# Mutating a nanobody against a Bacillales transposase

A tyrosine sits on a strand of this target, a transposase family protein from Bacillales, with histidines nearby and acidic residues around the site. Every structure and binding outcome here comes from computation, not measurement.

The target, possibly one domain of the protein: MKNFEEEYNVFQDALEIPKPWYVFHNELAKEENTLHIYIEYQSGAEFSCPNCGKTGCKVHDIQDQDRTWRHLNFWQYKTILHARMPRVKCESCGKIRTVVIDWERPGAGF

The starting nanobody: DVQLQASGGGSVQAGGSLRLSCVASQNISGFNPMGWYRQVPGSQRERVALISSSKITYAGSVEGRFTISRDNAKNSIYLQMNNLKPEDSAVYYCRALGLDSYWGQGTQVTVSS

Folding the sequences together gives this model.
């Protein structure tokens, strides 16, 4: 079947969600006047160390509980982003830290 | 706090079938979506199937072989796994999403060739 990287998602494009992150599900909850957008990262993804900036850090663990962020409205709907946040272990500084993302803020990614 | 209890795992030969169940301690009508994930040692949990009020989706490797279903009256979701392959061997977890998220305890599936 199609691999995940080839599937187009309009919200991933519109929100400029960068690799290795991708939208895996969106749900328009009309009764709650809310658009839910669920985001995860590709298996084997590497991230920059939040402390020292070293690239290529591997995921150490991932939080089970989703974090949520309020984004700009999609027409009349409130937009809520959902993702589990990984922590990386940086071999340069030895620290375990939650990765930093830019796509969660309105207007982020520019 | 919501408790999710996954069961139905076991050992089966390749080509066999298993049905996983996930029972919630509370009414699941407020969770949308719900799903099944799996994890092999040394890897992160990966999404296998997702069921929501709007659609059902599957990982490409299981599409056509696995079927997710939901029974709100029994506070349960299920995963019917047919034509099992050795690469389907993993610990399977159920997950409930919405404003909050919860994981079940895992159930082991082992498929021998």
């Amino acid at each position: 079947m199609k691999n995940f990287e080839e599937e187009y998602n309009v919200f991933q494009d519109a929100l400029e969600i960068p690799k290795p992150w991708y939208v895996f599900h969106n749900e328009l909850a009309k009764e709650e006047n809310t658009l839910h957008i669920y985001i995860e990262y590709q298996s084997g993804a590497e991230f920059s160390c939040p402390n020292c900036g070293k690239t290529g850090c591997k995921v150490h663990d991932i939080q089970d509980q989703d974090r949520t962020w309020r984004h700009l409205n999609f027409w009349q709907y409130k937009t809520i982003l959902h993702a589990r946040m990984p922590r990386v272990k940086c071999e340069s500084c030895g620290k375990i830290r939650t990765v930093v993302i830019d796509w969660e803020r309105p207007g982020a990614g520019f | 706090d919501v408790q999710l209890q996954a069961s139905g795992g076991g050992s089966v030969q390749a080509g066999g079938s298993l049905r996983l169940s996930c029972v919630a301690s509370q009414n699941i009508s407020g969770f949308n979506p719900m799903g099944w994930y799996r994890q092999v040692p040394g890897s992160q949990r990966e999404r296998v199937a997702l069921i929501s009020s709007s659609k059902i989706t599957y990982a490409g490797s299981v599409e056509g072989r696995f079927t997710i279903s939901r029974d709100n009256a029994k506070n349960s979701i299920y995963l019917q796994m047919n034509n099992l392959k050795p690469e389907d061997s993993a610990v399977y977890y159920c997950r409930a999403l919405g404003l909050d998220s919860y994981w079940g305890q895992g159930t082991q599936v082992t498929v021998s060739s």

Numbering is sequential along each chain, not by an antibody scheme. Each step mutates the nanobody and is compared with the incumbent, the best design so far.

## What does Pro33Ala/Ser101Glu do?

The variant is expected to be a weaker binder. In CDR1, Pro33 rests against target His25 and Tyr38, while CDR3's Ser101 hydrogen-bonds to target Asp66. No reliable pose emerges afterwards, so neither mutation can be singled out.

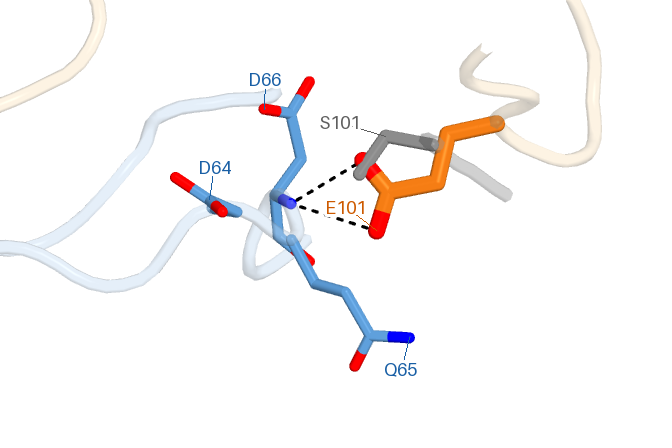
Ser101Glu near target Asp64, Gln65 and Asp66, with the old side chain gray, the new orange and the target blue. Only one of the repeated predictions is pictured each time, with dashes for its possible hydrogen bonds; the text counts only contacts that most of the models share.

## How does Ser53Lys/Ser101Leu fare?

Weaker binding is predicted, without a dependable pose. CDR2's Ser53 hydrogen-bonds to target Glu27, so replacing both serines may cost two short polar links.

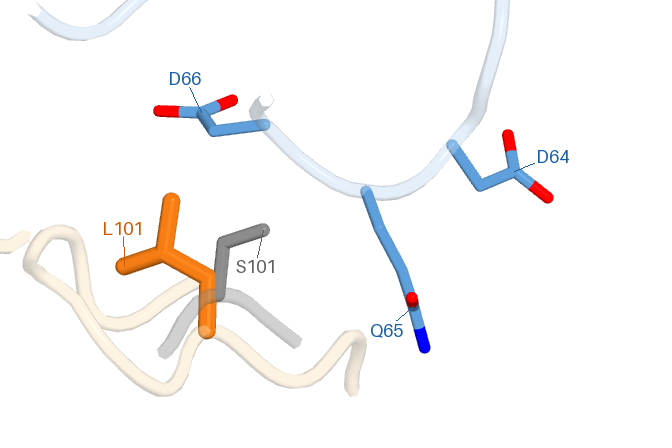
Ser101Leu near target Asp64, Gln65 and Asp66.

## What comes of Gly30Lys/Asn32Arg?

This design is expected to be a stronger binder and becomes the incumbent. Asn32's hydrogen bond to target Glu27 disappears, and neither new CDR1 residue makes a steady contact. Positive charge may suit this acidic region, but the contacts don't explain the gain.

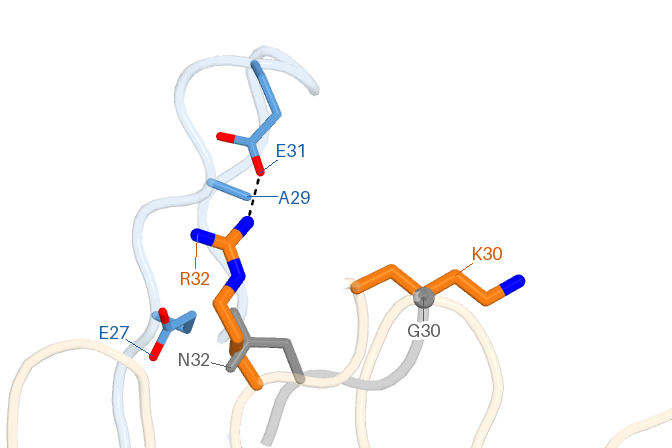
Gly30Lys/Asn32Arg near target Glu27, Ala29 and Glu31.

## Where does Arg32Phe/Gly98Leu lead?

It leads to a weaker predicted binder. Position 32 still lacks a steady partner. In CDR3, Gly98's backbone hydrogen bond to target Tyr38 gives way to leucine packing against that tyrosine and His36, which the binder's Leu99 stops touching. The exchange may be a poor one.

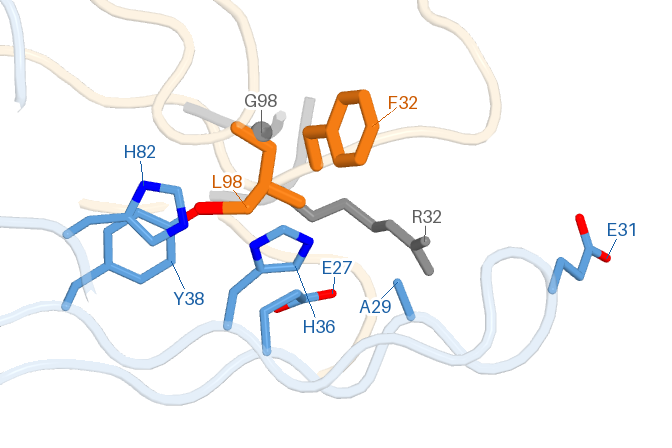
Arg32Phe/Gly98Leu near target Glu27, Glu31, His36 and Tyr38.

## What about Thr57Met/Leu99Val?

Expect a weaker binder. CDR2's Met57 keeps threonine's contact with target Phe4 and adds Glu7, which also forms a salt bridge with the binder's Lys55. The shorter Val99, however, loses leucine's packing on target His36, perhaps outweighing those gains.

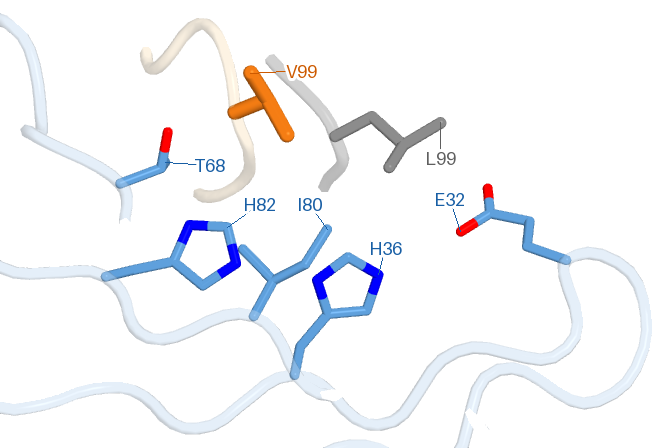
Leu99Val near target His36, Ile80 and His82.

## How does Ser52Gly/Leu99Phe compare?

The pair is expected to make a stronger binder and is carried forward. Phe99 covers target Ile80 as well as His36. CDR2's position 52 only grazes the target either way, but neighboring Ser53 gains a backbone hydrogen bond to target Glu27. Either mutation could be responsible.

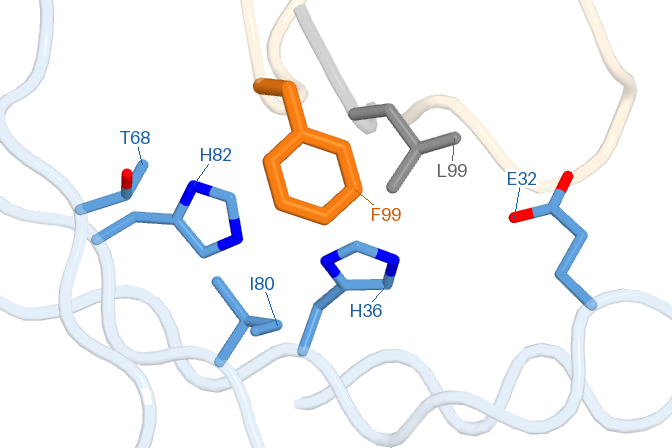
Leu99Phe near target His36, Ile80 and His82.

## What happens with Asp100Leu?

A far weaker binder is predicted, with no trustworthy pose. Asp100 in CDR3 merely brushes target Gln65, so contacts offer little explanation. The aspartate may help shape the loop.

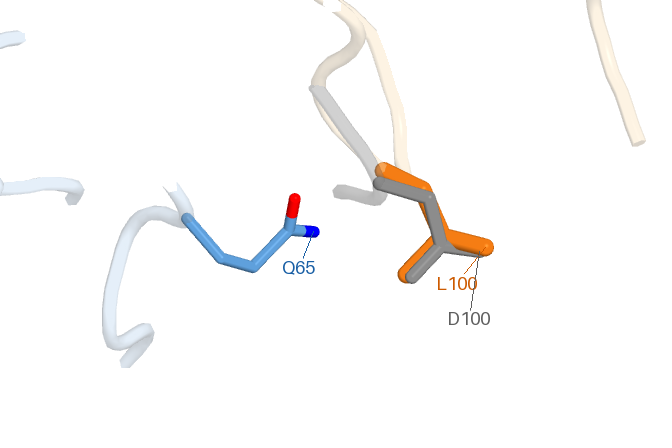
Asp100Leu near target Gln65, with the variant laid onto the earlier design's pose.

## What does Ser29His bring?

Predicted binding is about the same, and the incumbent stays. CDR1 gives up Ser29's hydrogen bond to target Glu32 while its Lys30 gains a salt bridge to target Glu31, possibly an even trade.

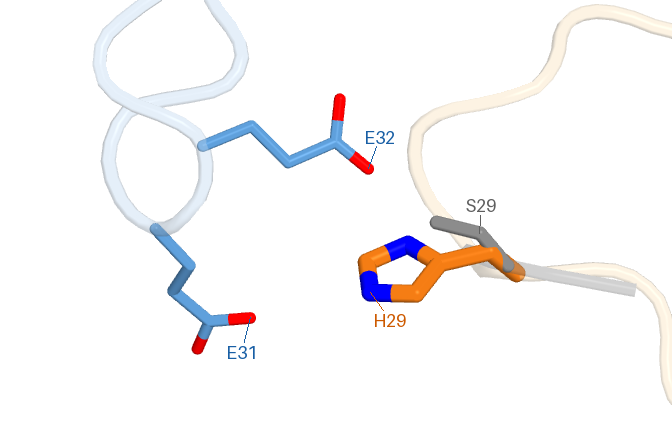
Ser29His near target Glu31 and Glu32.

## How does Ala59Ile/Leu97Ile turn out?

It is expected to be a much weaker binder. In CDR2, position 59 loses its faint touch on target Phe4. In CDR3, Leu97 lies against target Phe24 and Tyr38, whereas isoleucine keeps only the tyrosine. Nearby Phe99 also leaves target His36.

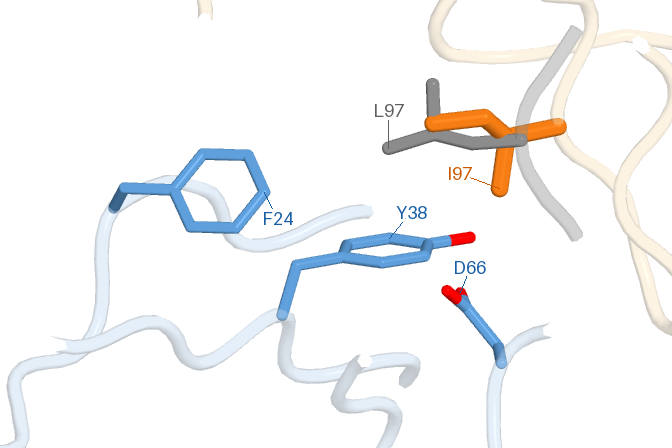
Leu97Ile near target Phe24, Tyr38 and Asp66.

## What follows from Phe31Tyr/Ser101Gly?

The model expects a far weaker binder, in a different pose. CDR1's Phe31 lies against target Ala29, Glu31 and Glu32, while Tyr31 instead makes a backbone hydrogen bond to target Tyr38. Gly101 loses serine's light contacts. With the whole binder moved, the cause is hard to assign.

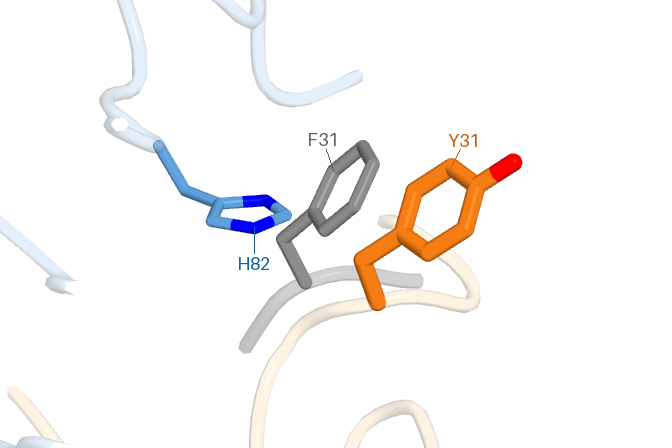
Phe31Tyr near target His82, with the old binder laid onto the new pose.

## What does Leu97Ile do alone?

This variant is also expected to be a far weaker binder. Ile97 keeps target Tyr38 but loses Phe24, and the binder's Phe99 slips off target Ile80. Leucine and isoleucine are isomers, so shape is the likely issue: branching nearer the backbone may disturb CDR3's fit.

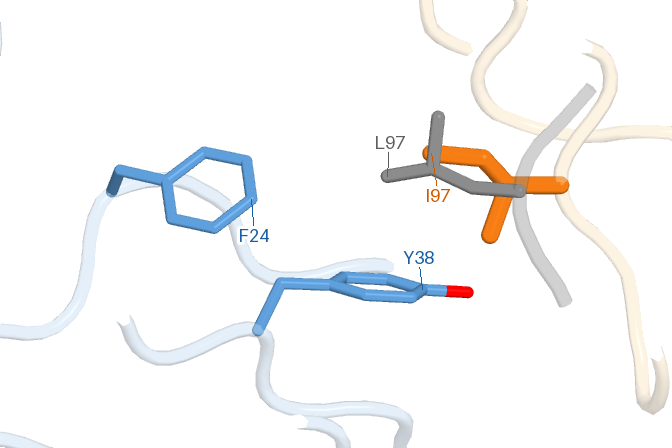
Leu97Ile near target Phe24 and Tyr38.

## Where does Ser101Asp land?

A stronger binder is predicted, and it takes over as incumbent. Serine by now only skims the target's Asp64–Asp66 loop, but aspartate presses against Gln65 and hydrogen-bonds to Asp66's backbone. Framework Arg45 also engages target Asp64 and Arg84, though Trp103 leaves the latter. These gains apparently outweigh putting two negative charges close together.

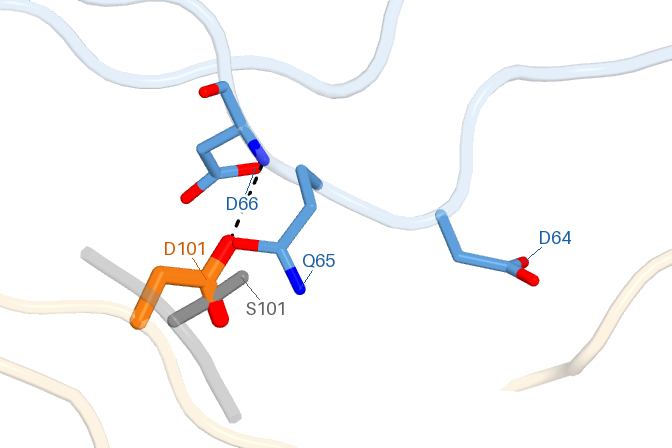
Ser101Asp near target Asp64, Gln65 and Asp66.

## What is the effect of Leu50His/Asp101Thr?

Binding is expected to be much weaker, and no pose is convincing. CDR2's Leu50 sits against target Phe24 and His25, where a polar histidine may fit poorly. Threonine may also fail to reproduce Asp101's backbone link.

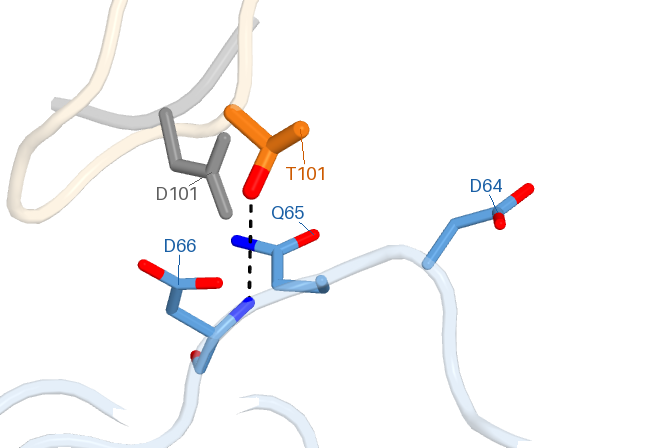
Asp101Thr near target Asp64, Gln65 and Asp66.

## What does Phe99Asn do?

The expected strength hardly changes, so Phe99 stays. Its packing across target Glu32, Thr34, His36 and Ile80 is replaced by one hydrogen bond to Glu32, while the binder's Arg47 and Thr57 pick up target Phe4. A ring seems optional here.

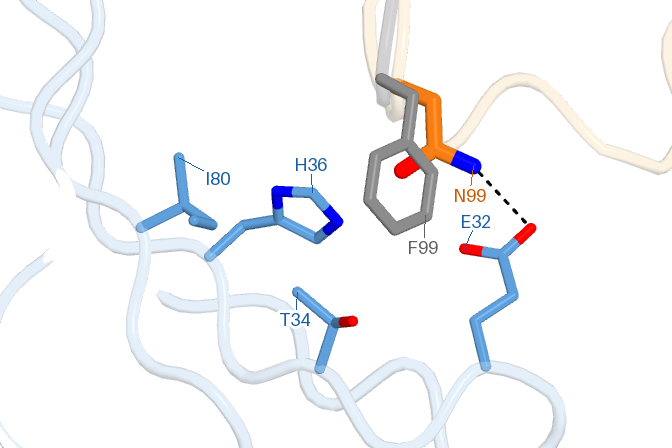
Phe99Asn near target Glu32, Thr34, His36 and Ile80.

## How does Lys55His/Gly98Asn perform?

The prediction is a weaker binder. Lys55's salt bridge to target Glu7 becomes a hydrogen bond to target His25. Asn98 makes only glancing contacts and lacks glycine's backbone bond to target Tyr38. Either loss could matter.

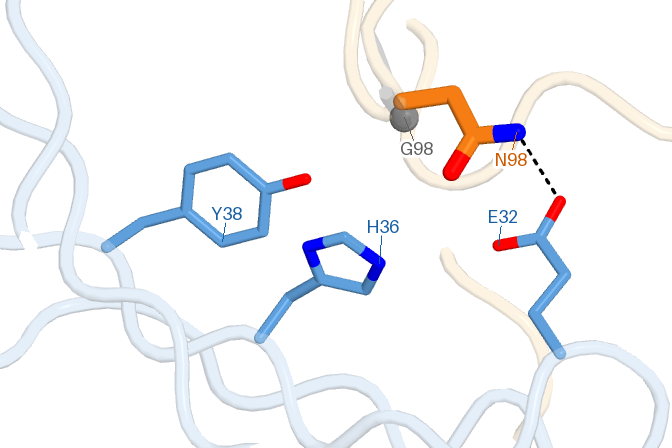
Gly98Asn near target Glu32, His36 and Tyr38.

## What about Gly98Arg/Asp101Glu?

This pair is expected to give a far weaker binder. Arg98 forms salt bridges with target Glu31 and Glu32 and leans on His36, but the backbone bond to Tyr38 goes, and the binder's Phe99 loses target Thr34 and His36. Glu101 keeps the backbone link to target Asp66 but leaves Gln65. The new salt bridges may not repay the disturbance to CDR3.

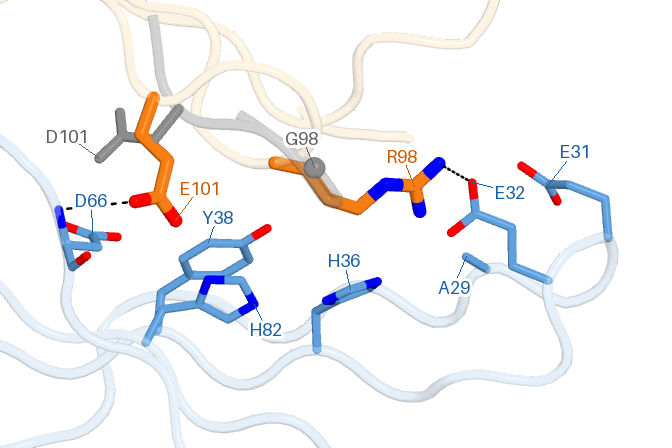
Gly98Arg/Asp101Glu near target Glu31, Glu32, His36, Tyr38 and Asp66.

## What comes of Leu97Val/Gly98Leu?

Predicted binding is far weaker, and the pose is unresolved. Both original residues contact target Tyr38. Valine branches near the backbone, as isoleucine does, and leucine removes glycine's flexibility, so both could upset the loop.

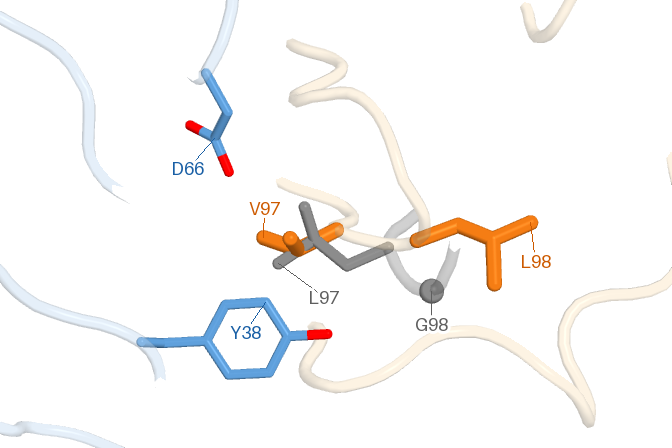
Leu97Val/Gly98Leu near target Tyr38 and Asp66.

## How does Tyr58Phe/Phe99Leu fare?

It is expected to be about as strong a binder as the incumbent, which remains. CDR2's position 58 goes from no steady contact to brushing target Phe4. Leu99 holds target Glu32 and His36 but not Thr34 or Ile80, again suggesting a tolerant position.

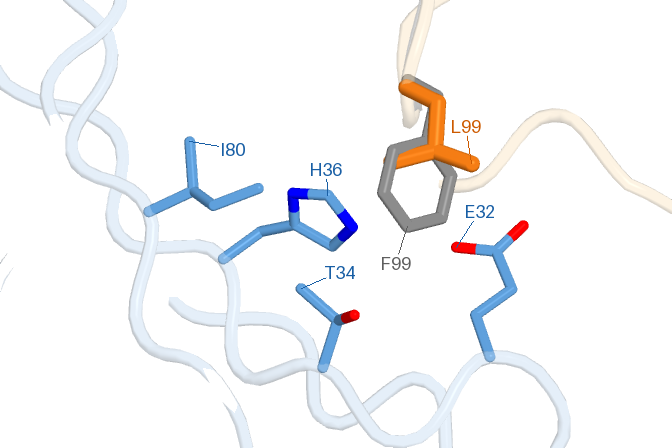
Phe99Leu near target Glu32, Thr34, His36 and Ile80.

## The resulting design

The best design carries Gly30Lys/Asn32Arg/Ser52Gly/Leu99Phe/Ser101Asp. It is expected to be a far stronger binder than the start, with moderate confidence in the modelled interface.

Its sequence: DVQLQASGGGSVQAGGSLRLSCVASQNISKFRPMGWYRQVPGSQRERVALIGSSKITYAGSVEGRFTISRDNAKNSIYLQMNNLKPEDSAVYYCRALGFDDYWGQGTQVTVSS

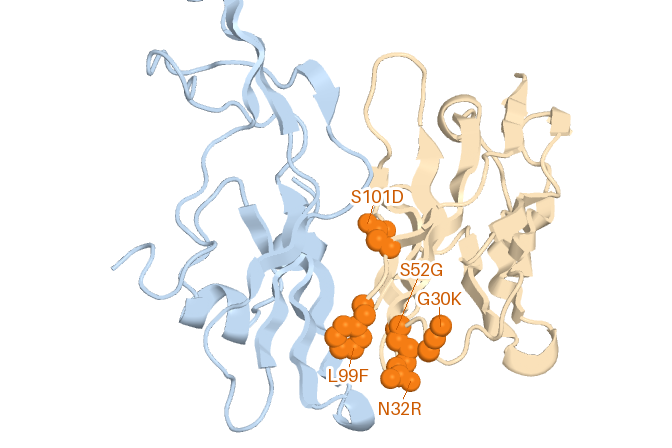
The final complex, target pale blue and binder pale orange, with side chains that differ from the start as orange spheres.

## What this target wants

The predictions favor a close fit around target Tyr38, with leucine at binder position 97, glycine at 98 offering a backbone hydrogen bond, and Pro33 alongside. Leu50 covers target Phe24 and His25. Position 99 is more forgiving: phenylalanine, leucine and asparagine appear comparable.

Around that core, they favor polar and charged residues. Asp101 reaches the backbone of target Asp66, and Ser53 bonds to target Glu27. The binder's Arg45, Arg47, Lys55 and Arg95 pair with target Asp64, Glu40, Glu7 and Asp66, respectively. Lys30 and Arg32 are favored as a pair, and Arg32 ends up against target Glu27.

The clearest mutations to avoid are Leu97Ile and Asp100Leu, each predicted to weaken binding greatly on its own. Every design that replaces Gly98 also fares worse, though always with a second mutation present.